An isoleucine on a helix of the anti-sigma factor antagonist from Bacillota was the most distinctive residue of the site examined here, since side chains from two helices of a 78-residue minibinder converged on it. The structures and binding outcomes that follow were all predicted in silico, and none was measured.

The target sequence was: MSLDIEIKFNEKENTWVISPIGEIDIYTSPKIKEILFESLEEKNSNILIDGEKLDYIDSTGLGVLISILKKVRESENHITIINLKSNIRKLFDITGLDKVFIIEE

The starting binder was: PPNLTPKLRDQLEGRARLLLELARGGLSDAEIRRRIARFLMEKFGLDANNPEDAKDIDIAIEVYVQTVDAVKAALAAQ

Computed backbone of the complex, before any changes:
Amino acid sequence: MSLDIEIKFNEKENTWVISPIGEIDIYTSPKIKEILFESLEEKNSNILIDGEKLDYIDSTGLGVLISILKKVRESENHITIINLKSNIRKLFDITGLDKVFIIEE
Amino acid sequence: PPNLTPKLRDQLEGRARLLLELARGGLSDAEIRRRIARFLMEKFGLDANNPEDAKDIDIAIEVYVQTVDAVKAALAAQ
Repeated sequence: MSLDIEIKFNEKENTWVISPIGEIDIYTSPKIKEILFESLEEKNSNILIDGEKLDYIDSTGLGVLISILKKVRESENHITIINLKSNIRKLFDITGLDKVFIIEE
Repeated sequence: PPNLTPKLRDQLEGRARLLLELARGGLSDAEIRRRIARFLMEKFGLDANNPEDAKDIDIAIEVYVQTVDAVKAALAAQ
């Protein structure tokens, strides 16, 4: 149960790029939640989440993503998620979250 | 809505119908969860006896329950 997060602001695209490494669950969700909300307070922009190194997410983690989505939508921004592993992409499909996040491969 | 054709209604996602039915109330928590599980197994071909599918079902149920609760709250605010 560990989570590291790489974060940068892409000036060219005016987008926060967030790369979680490891697992997002009840124990690690506060860390990514804090980083996502603090980033938006600094720059109110779109978010790109790179899931290449995201190994696991549960309902608590999905709940955090839904919370940040609601926040970015207040400013008509969006969240794009790329490089999801197939088992995690399946969770987005069966929960219907693939309809509200922009999912790219 | 008065302009929905029968074909367009058939294309509506069953997820939205399920959520609205569950949000109208009258069902226990256990029955709500049972109906969500059935929907997931039928729509996505998940097998509750498969450990990986069972884990996916459990995660998805919690997301659906939170969504049902949010829909209930929204309906009550009207």

That isoleucine, Ile94, lay against binder residues Leu40 and Phe44 of helix 2 and Ala60 of helix 3. The binder's Asp53 and Asp56 formed salt bridges with target Lys90, its Ile59 and Val63 covered the surface around target Ser59, and its Arg15 and Tyr64 hydrogen-bonded to the target backbone. Each variant carried one replacement and was compared with the best design so far, initially the starting binder.

The first variant had phenylalanine in place of Leu46, a binder loop residue that grazed target Lys90 and Ile94. It was predicted to destabilize the complex greatly. The binder adopted a different pose, in which the ring found no lasting contact, suggesting that the loop could not readily accommodate the extra bulk in its original position.

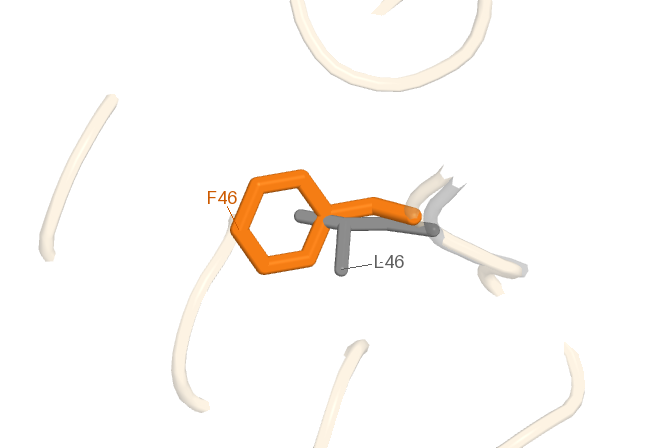
Phenylalanine (orange) in place of Leu46 (gray), with the old binder laid onto the new pose and no target residue (blue in other close-ups) near enough to draw. Throughout, dashed lines are the polar contacts of just the one model drawn; only those that persist from model to model count as bonds in the text.

Asparagine was tried in place of Gln66, which lightly touched target Gly63 from helix 3. Predicted affinity was essentially unchanged, and glutamine stayed. The shorter amide made no consistent contact, but there had probably been little to lose.

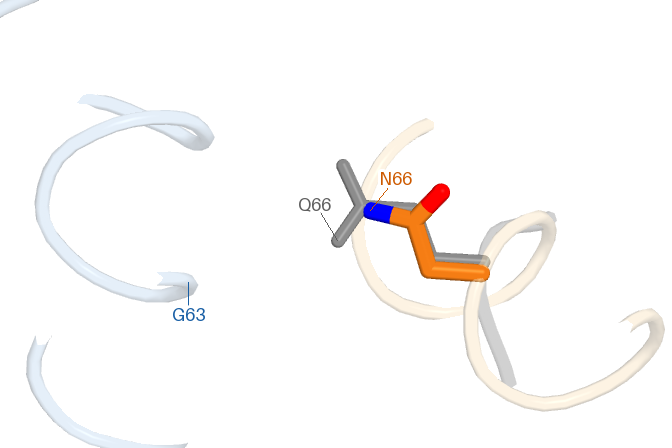
Asparagine in place of Gln66, with target Gly63.

Also on helix 3, phenylalanine stood in place of Lys55, which had no regular partner on the target. This was computed to be strongly unfavorable, although the ring now rested against target Tyr56. The contacts did not explain the result, which showed that an added contact need not improve a design.

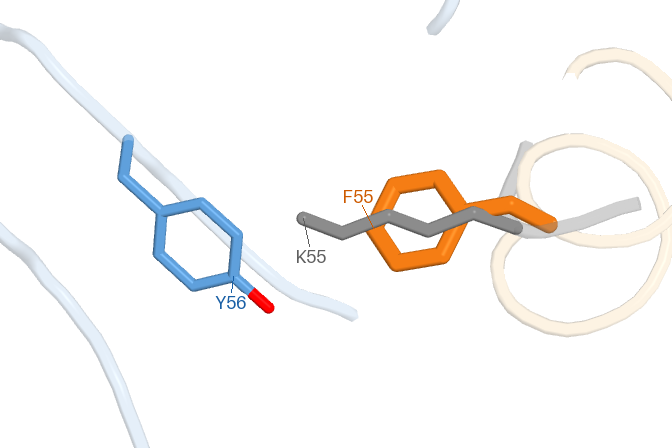
Phenylalanine in place of Lys55, with target Tyr56.

Another variant placed arginine in place of Tyr64, the helix 3 residue that bonded to the backbone of target Ile94 and leaned on Thr95. It was a poorer predicted binder. Arginine kept both interactions, but binder Arg15 lost its hold on target Thr95 and Gly96. A second positive charge may have disturbed Arg15, a cost that new packing around Ile94 apparently did not repay.

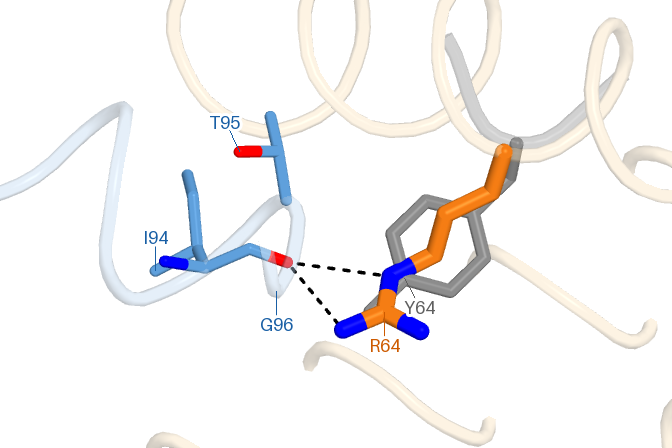
Arginine in place of Tyr64, with target Ile94, Thr95 and Gly96.

Threonine in place of Glu62, which lay against target Ser59 from helix 3, was expected to reduce affinity. Threonine still reached Ser59, while binder Asp56 lost its packing against target Lys90. One possible reason was that a β-branched residue suits a helix less well than glutamate does.

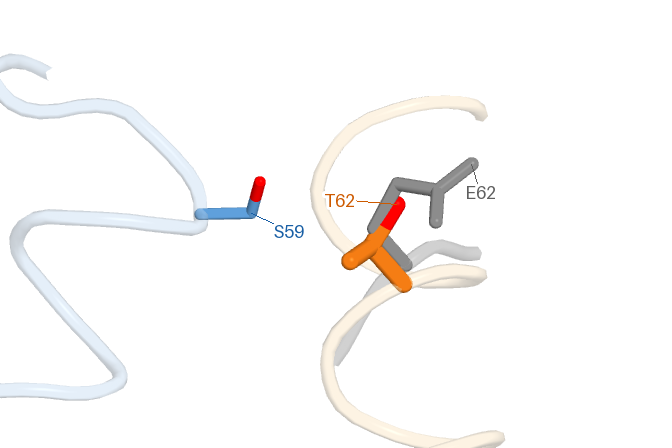
Threonine in place of Glu62, with target Ser59.

On helix 1, methionine was introduced in place of Arg15, which hydrogen-bonded to the backbone of target Thr95 and touched Gly96. The calculation strongly disfavored it. Methionine preserved the Gly96 contact, but its side chain cannot donate a hydrogen bond, so the missing polar interaction was the likely cause.

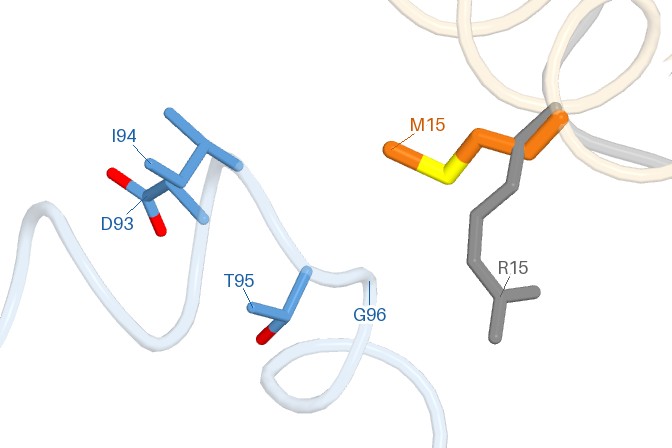
Methionine in place of Arg15, with target Asp93, Ile94, Thr95 and Gly96.

Serine was substituted in place of Val63, a helix 3 residue nestled among target Ser59, Leu62 and Thr95. The replacement was predicted to destabilize the complex. The pose changed and serine held no stable contact, presumably because a small polar group could not cover this partly hydrophobic patch.

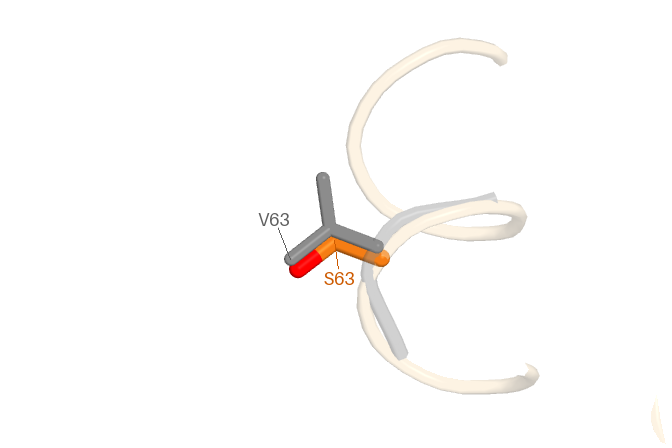
Serine in place of Val63, with the old binder laid onto the new pose and no target residue near enough to draw.

Aspartate in place of Leu46 put a charge where the loop had brushed target Lys90 and Ile94. This variant was a much poorer predicted binder. It could not be positioned reliably on the target, so its contacts were unknown, although a carboxylate would plausibly be ill suited to the nonpolar Ile94.

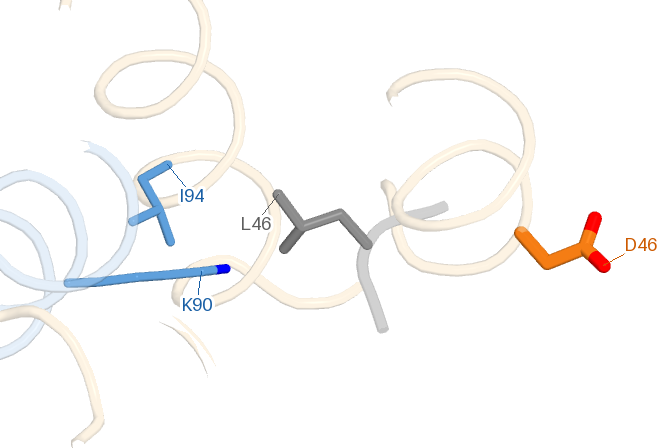
Aspartate in place of Leu46, laid onto the earlier design's pose, with target Lys90 and Ile94.

Tryptophan in place of Glu13, a helix 1 residue without a persistent target contact, was computed to be about neutral and was not retained. The indole likewise found no partner, consistent with a position outside the interface.

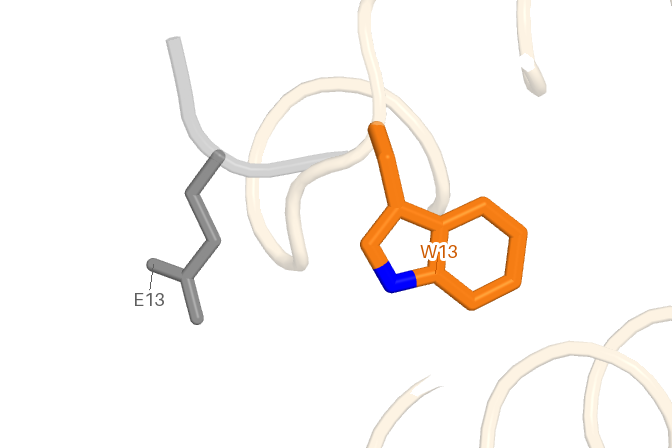
Tryptophan in place of Glu13, with the old binder laid onto the new pose and no target residue near enough to draw.

Histidine was then examined in place of Tyr64, which contacted target Thr95 and bonded to the Ile94 backbone. It was predicted to stabilize the complex, and this variant became the best design so far. Histidine kept the Thr95 contact but not the hydrogen bond, while binder Arg15 left Thr95 and Gly96 to bond to the Ile94 backbone. Unlike arginine at position 64, the compact, mostly neutral ring may have allowed Arg15 a better arrangement.

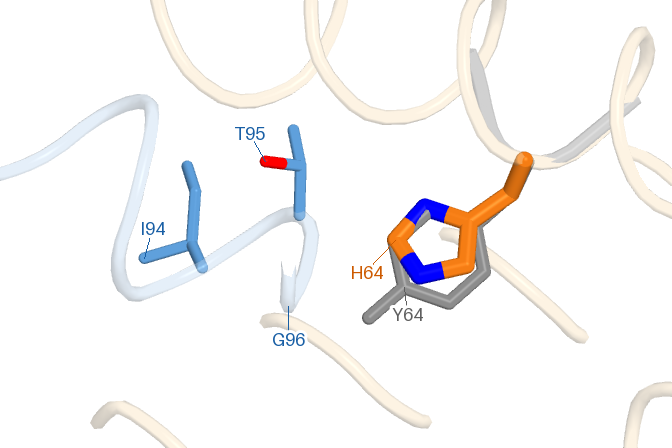
Histidine in place of Tyr64, with target Ile94, Thr95 and Gly96.

With His64 carried forward, helix 3 received tyrosine in place of Thr67, which had not consistently reached the target. This was expected to enhance affinity, and it too was kept. Tyr67 hydrogen-bonded to the backbone of target Thr95, and binder Gln66 gained a bond to the backbone of target Ser59. The longer side chain probably spanned a gap that threonine could not.

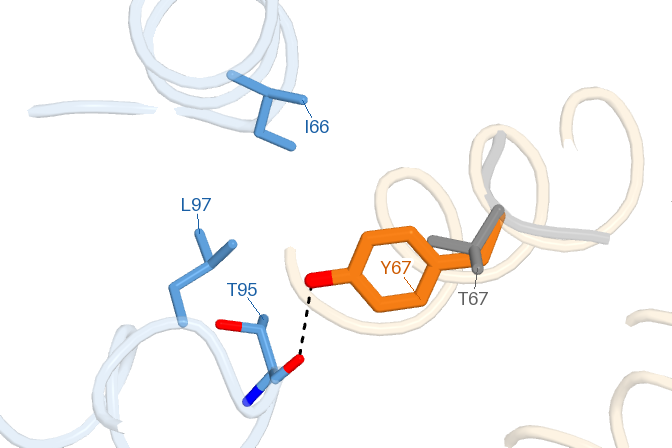
Tyrosine in place of Thr67, with target Ile66, Thr95 and Leu97.

Serine was tried in place of Arg15, which now bonded to the target's Ile94 backbone but lay near the like charge of its Lys99. The result was computed to be highly unfavorable. Serine made no lasting contact, implying that the hydrogen bond mattered more than any relief from repulsion.

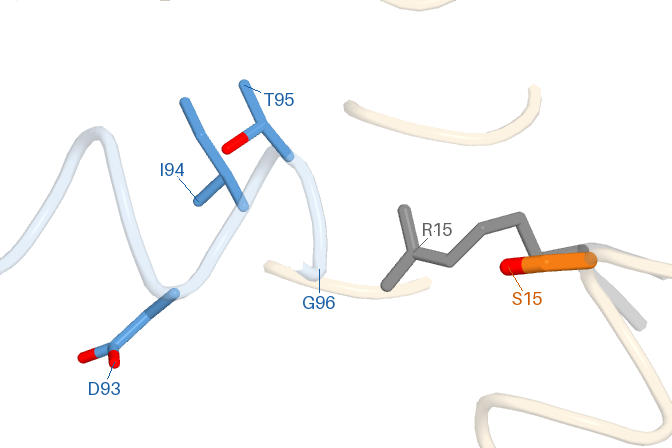
Serine in place of Arg15, with target Asp93, Ile94, Thr95 and Gly96.

Histidine in place of Phe44, which rested on target Ile94 from helix 2, left predicted binding about the same, and phenylalanine remained. Histidine touched both Asp93 and Ile94 of the target, while binder Leu12 lost contact with target Lys99. One flat ring seemed able to stand in for the other.

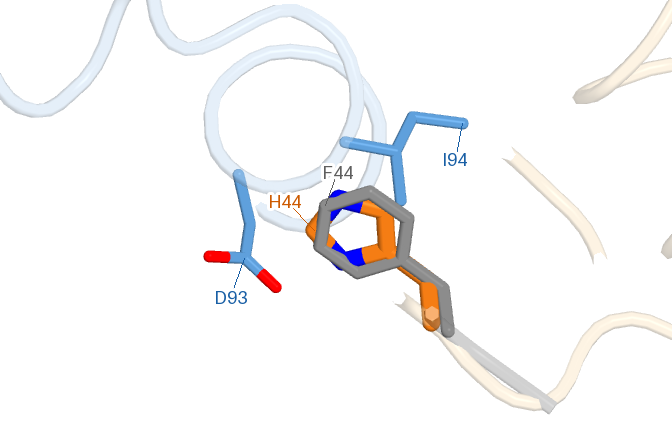
Histidine in place of Phe44, with target Asp93 and Ile94.

Alanine in place of Val63 shortened the side chain that met target Ser59, Leu62 and Thr95. It was expected to reduce affinity sharply. Alanine reached only Thr95, and binder Gln66 lost its bond to Ser59. Together with the serine variant, this suggested that valine's nonpolar bulk helped to seat helix 3.

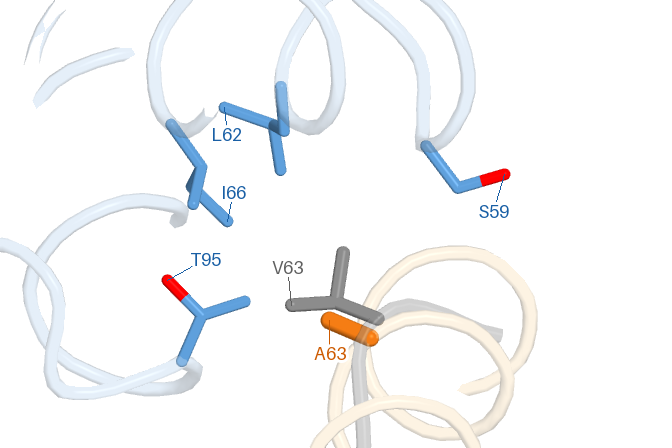
Alanine in place of Val63, with target Ser59, Leu62, Ile66 and Thr95.

Asparagine in place of Arg15 exchanged the group bonded to target Ile94, and close to target Lys99, for a neutral amide. The calculation disfavored it. Asparagine can donate hydrogen bonds but was probably too short, as it held no regular contact. Elsewhere, binder Leu8 met target Lys70 and Val100, while binder Lys43 approached the similarly charged Lys99.

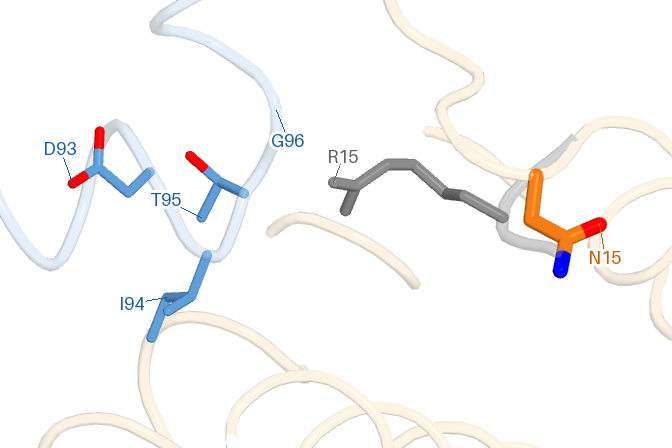
Asparagine in place of Arg15, with target Asp93, Ile94, Thr95 and Gly96.

Glutamate was introduced in place of Leu8, a helix 1 residue lying against target Lys99. This was computed to be favorable, and it joined His64 and Tyr67 in the best design so far. Glu8 formed a salt bridge with Lys99, which now touched binder Leu4 instead of Leu12 and no longer lay close to Arg15. The acid probably both paired with the lysine and drew it away from the arginine.

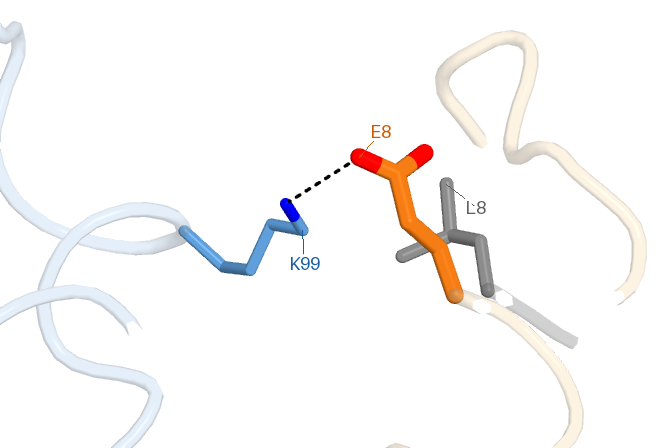
Glutamate in place of Leu8, with target Lys99.

In that design, tyrosine was tested in place of Arg15, still bonded to the backbone of target Ile94. The variant was a far poorer predicted binder. Tyrosine did not engage the target, and although binder His64 took over the Ile94 bond, the Glu8 salt bridge and the Gln66 hydrogen bond disappeared. A rigid ring apparently could not mimic arginine's flexible reach.

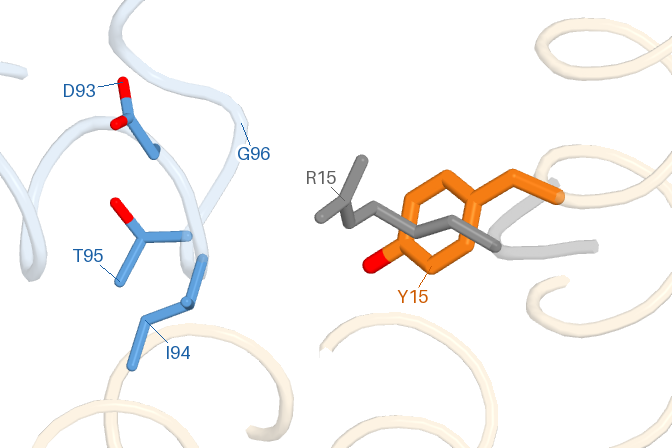
Tyrosine in place of Arg15, with target Asp93, Ile94, Thr95 and Gly96.

Tyrosine in place of Leu46, which by then sat against target Ile94, was predicted to destabilize the complex. The ring maintained that contact, but target Lys90 lost its salt bridge with binder Asp53 and its packing with Asp56. As with phenylalanine, aromatic bulk in this loop may have displaced neighboring parts of the interface.

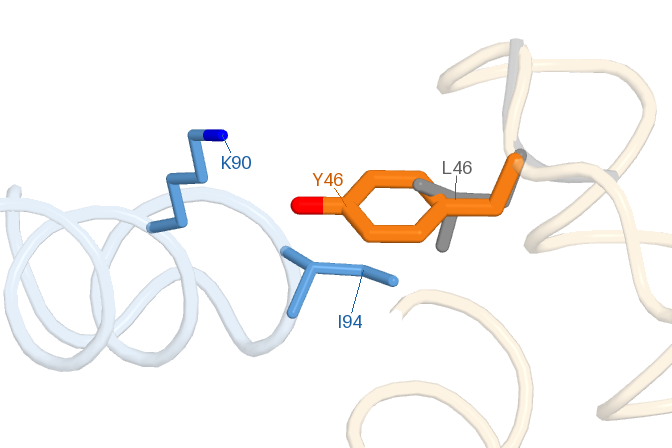
Tyrosine in place of Leu46, with target Lys90 and Ile94.

The best design overall therefore carried glutamate in place of Leu8, histidine in place of Tyr64 and tyrosine in place of Thr67. It was a far better predicted binder than the starting design, and its interface was modelled with confidence.

Its sequence was: PPNLTPKERDQLEGRARLLLELARGGLSDAEIRRRIARFLMEKFGLDANNPEDAKDIDIAIEVHVQYVDAVKAALAAQ

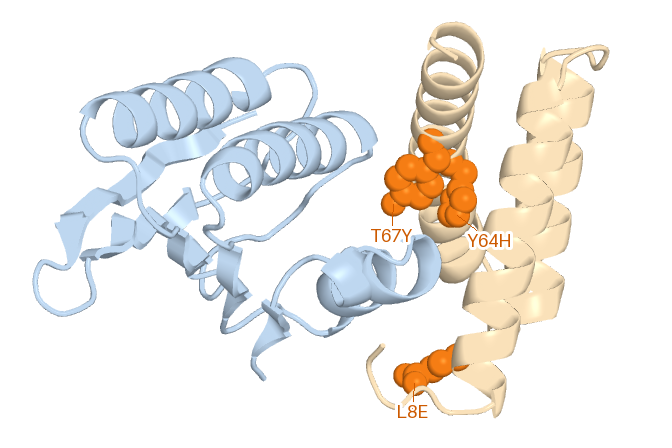
The whole final complex, with the target pale blue, the binder pale orange and the side chains that differ from the start as orange spheres.

Taken together, the predictions favored a binder that surrounded target Ile94 with nonpolar side chains and hydrogen-bonded to the nearby backbone. On the binder, Leu40, Phe44, Leu46 and Ala60 provided that cover, with histidine tolerated at position 44, while Ile59 and Val63 extended the packing toward target Ser59. The backbone was best served by arginine at position 15, which outperformed every replacement tried, alongside a compact histidine at 64 and a far-reaching tyrosine at 67. Acidic binder residues complemented the target's lysines, Asp53 and Asp56 at Lys90 and Glu8 at Lys99, although the roles of positions 40, 53, 56, 59 and 60 were inferred from contacts alone. The calculations argued against small side chains at binder position 63, aromatic rings or aspartate at 46, arginine at 64, threonine at 62 and phenylalanine at 55.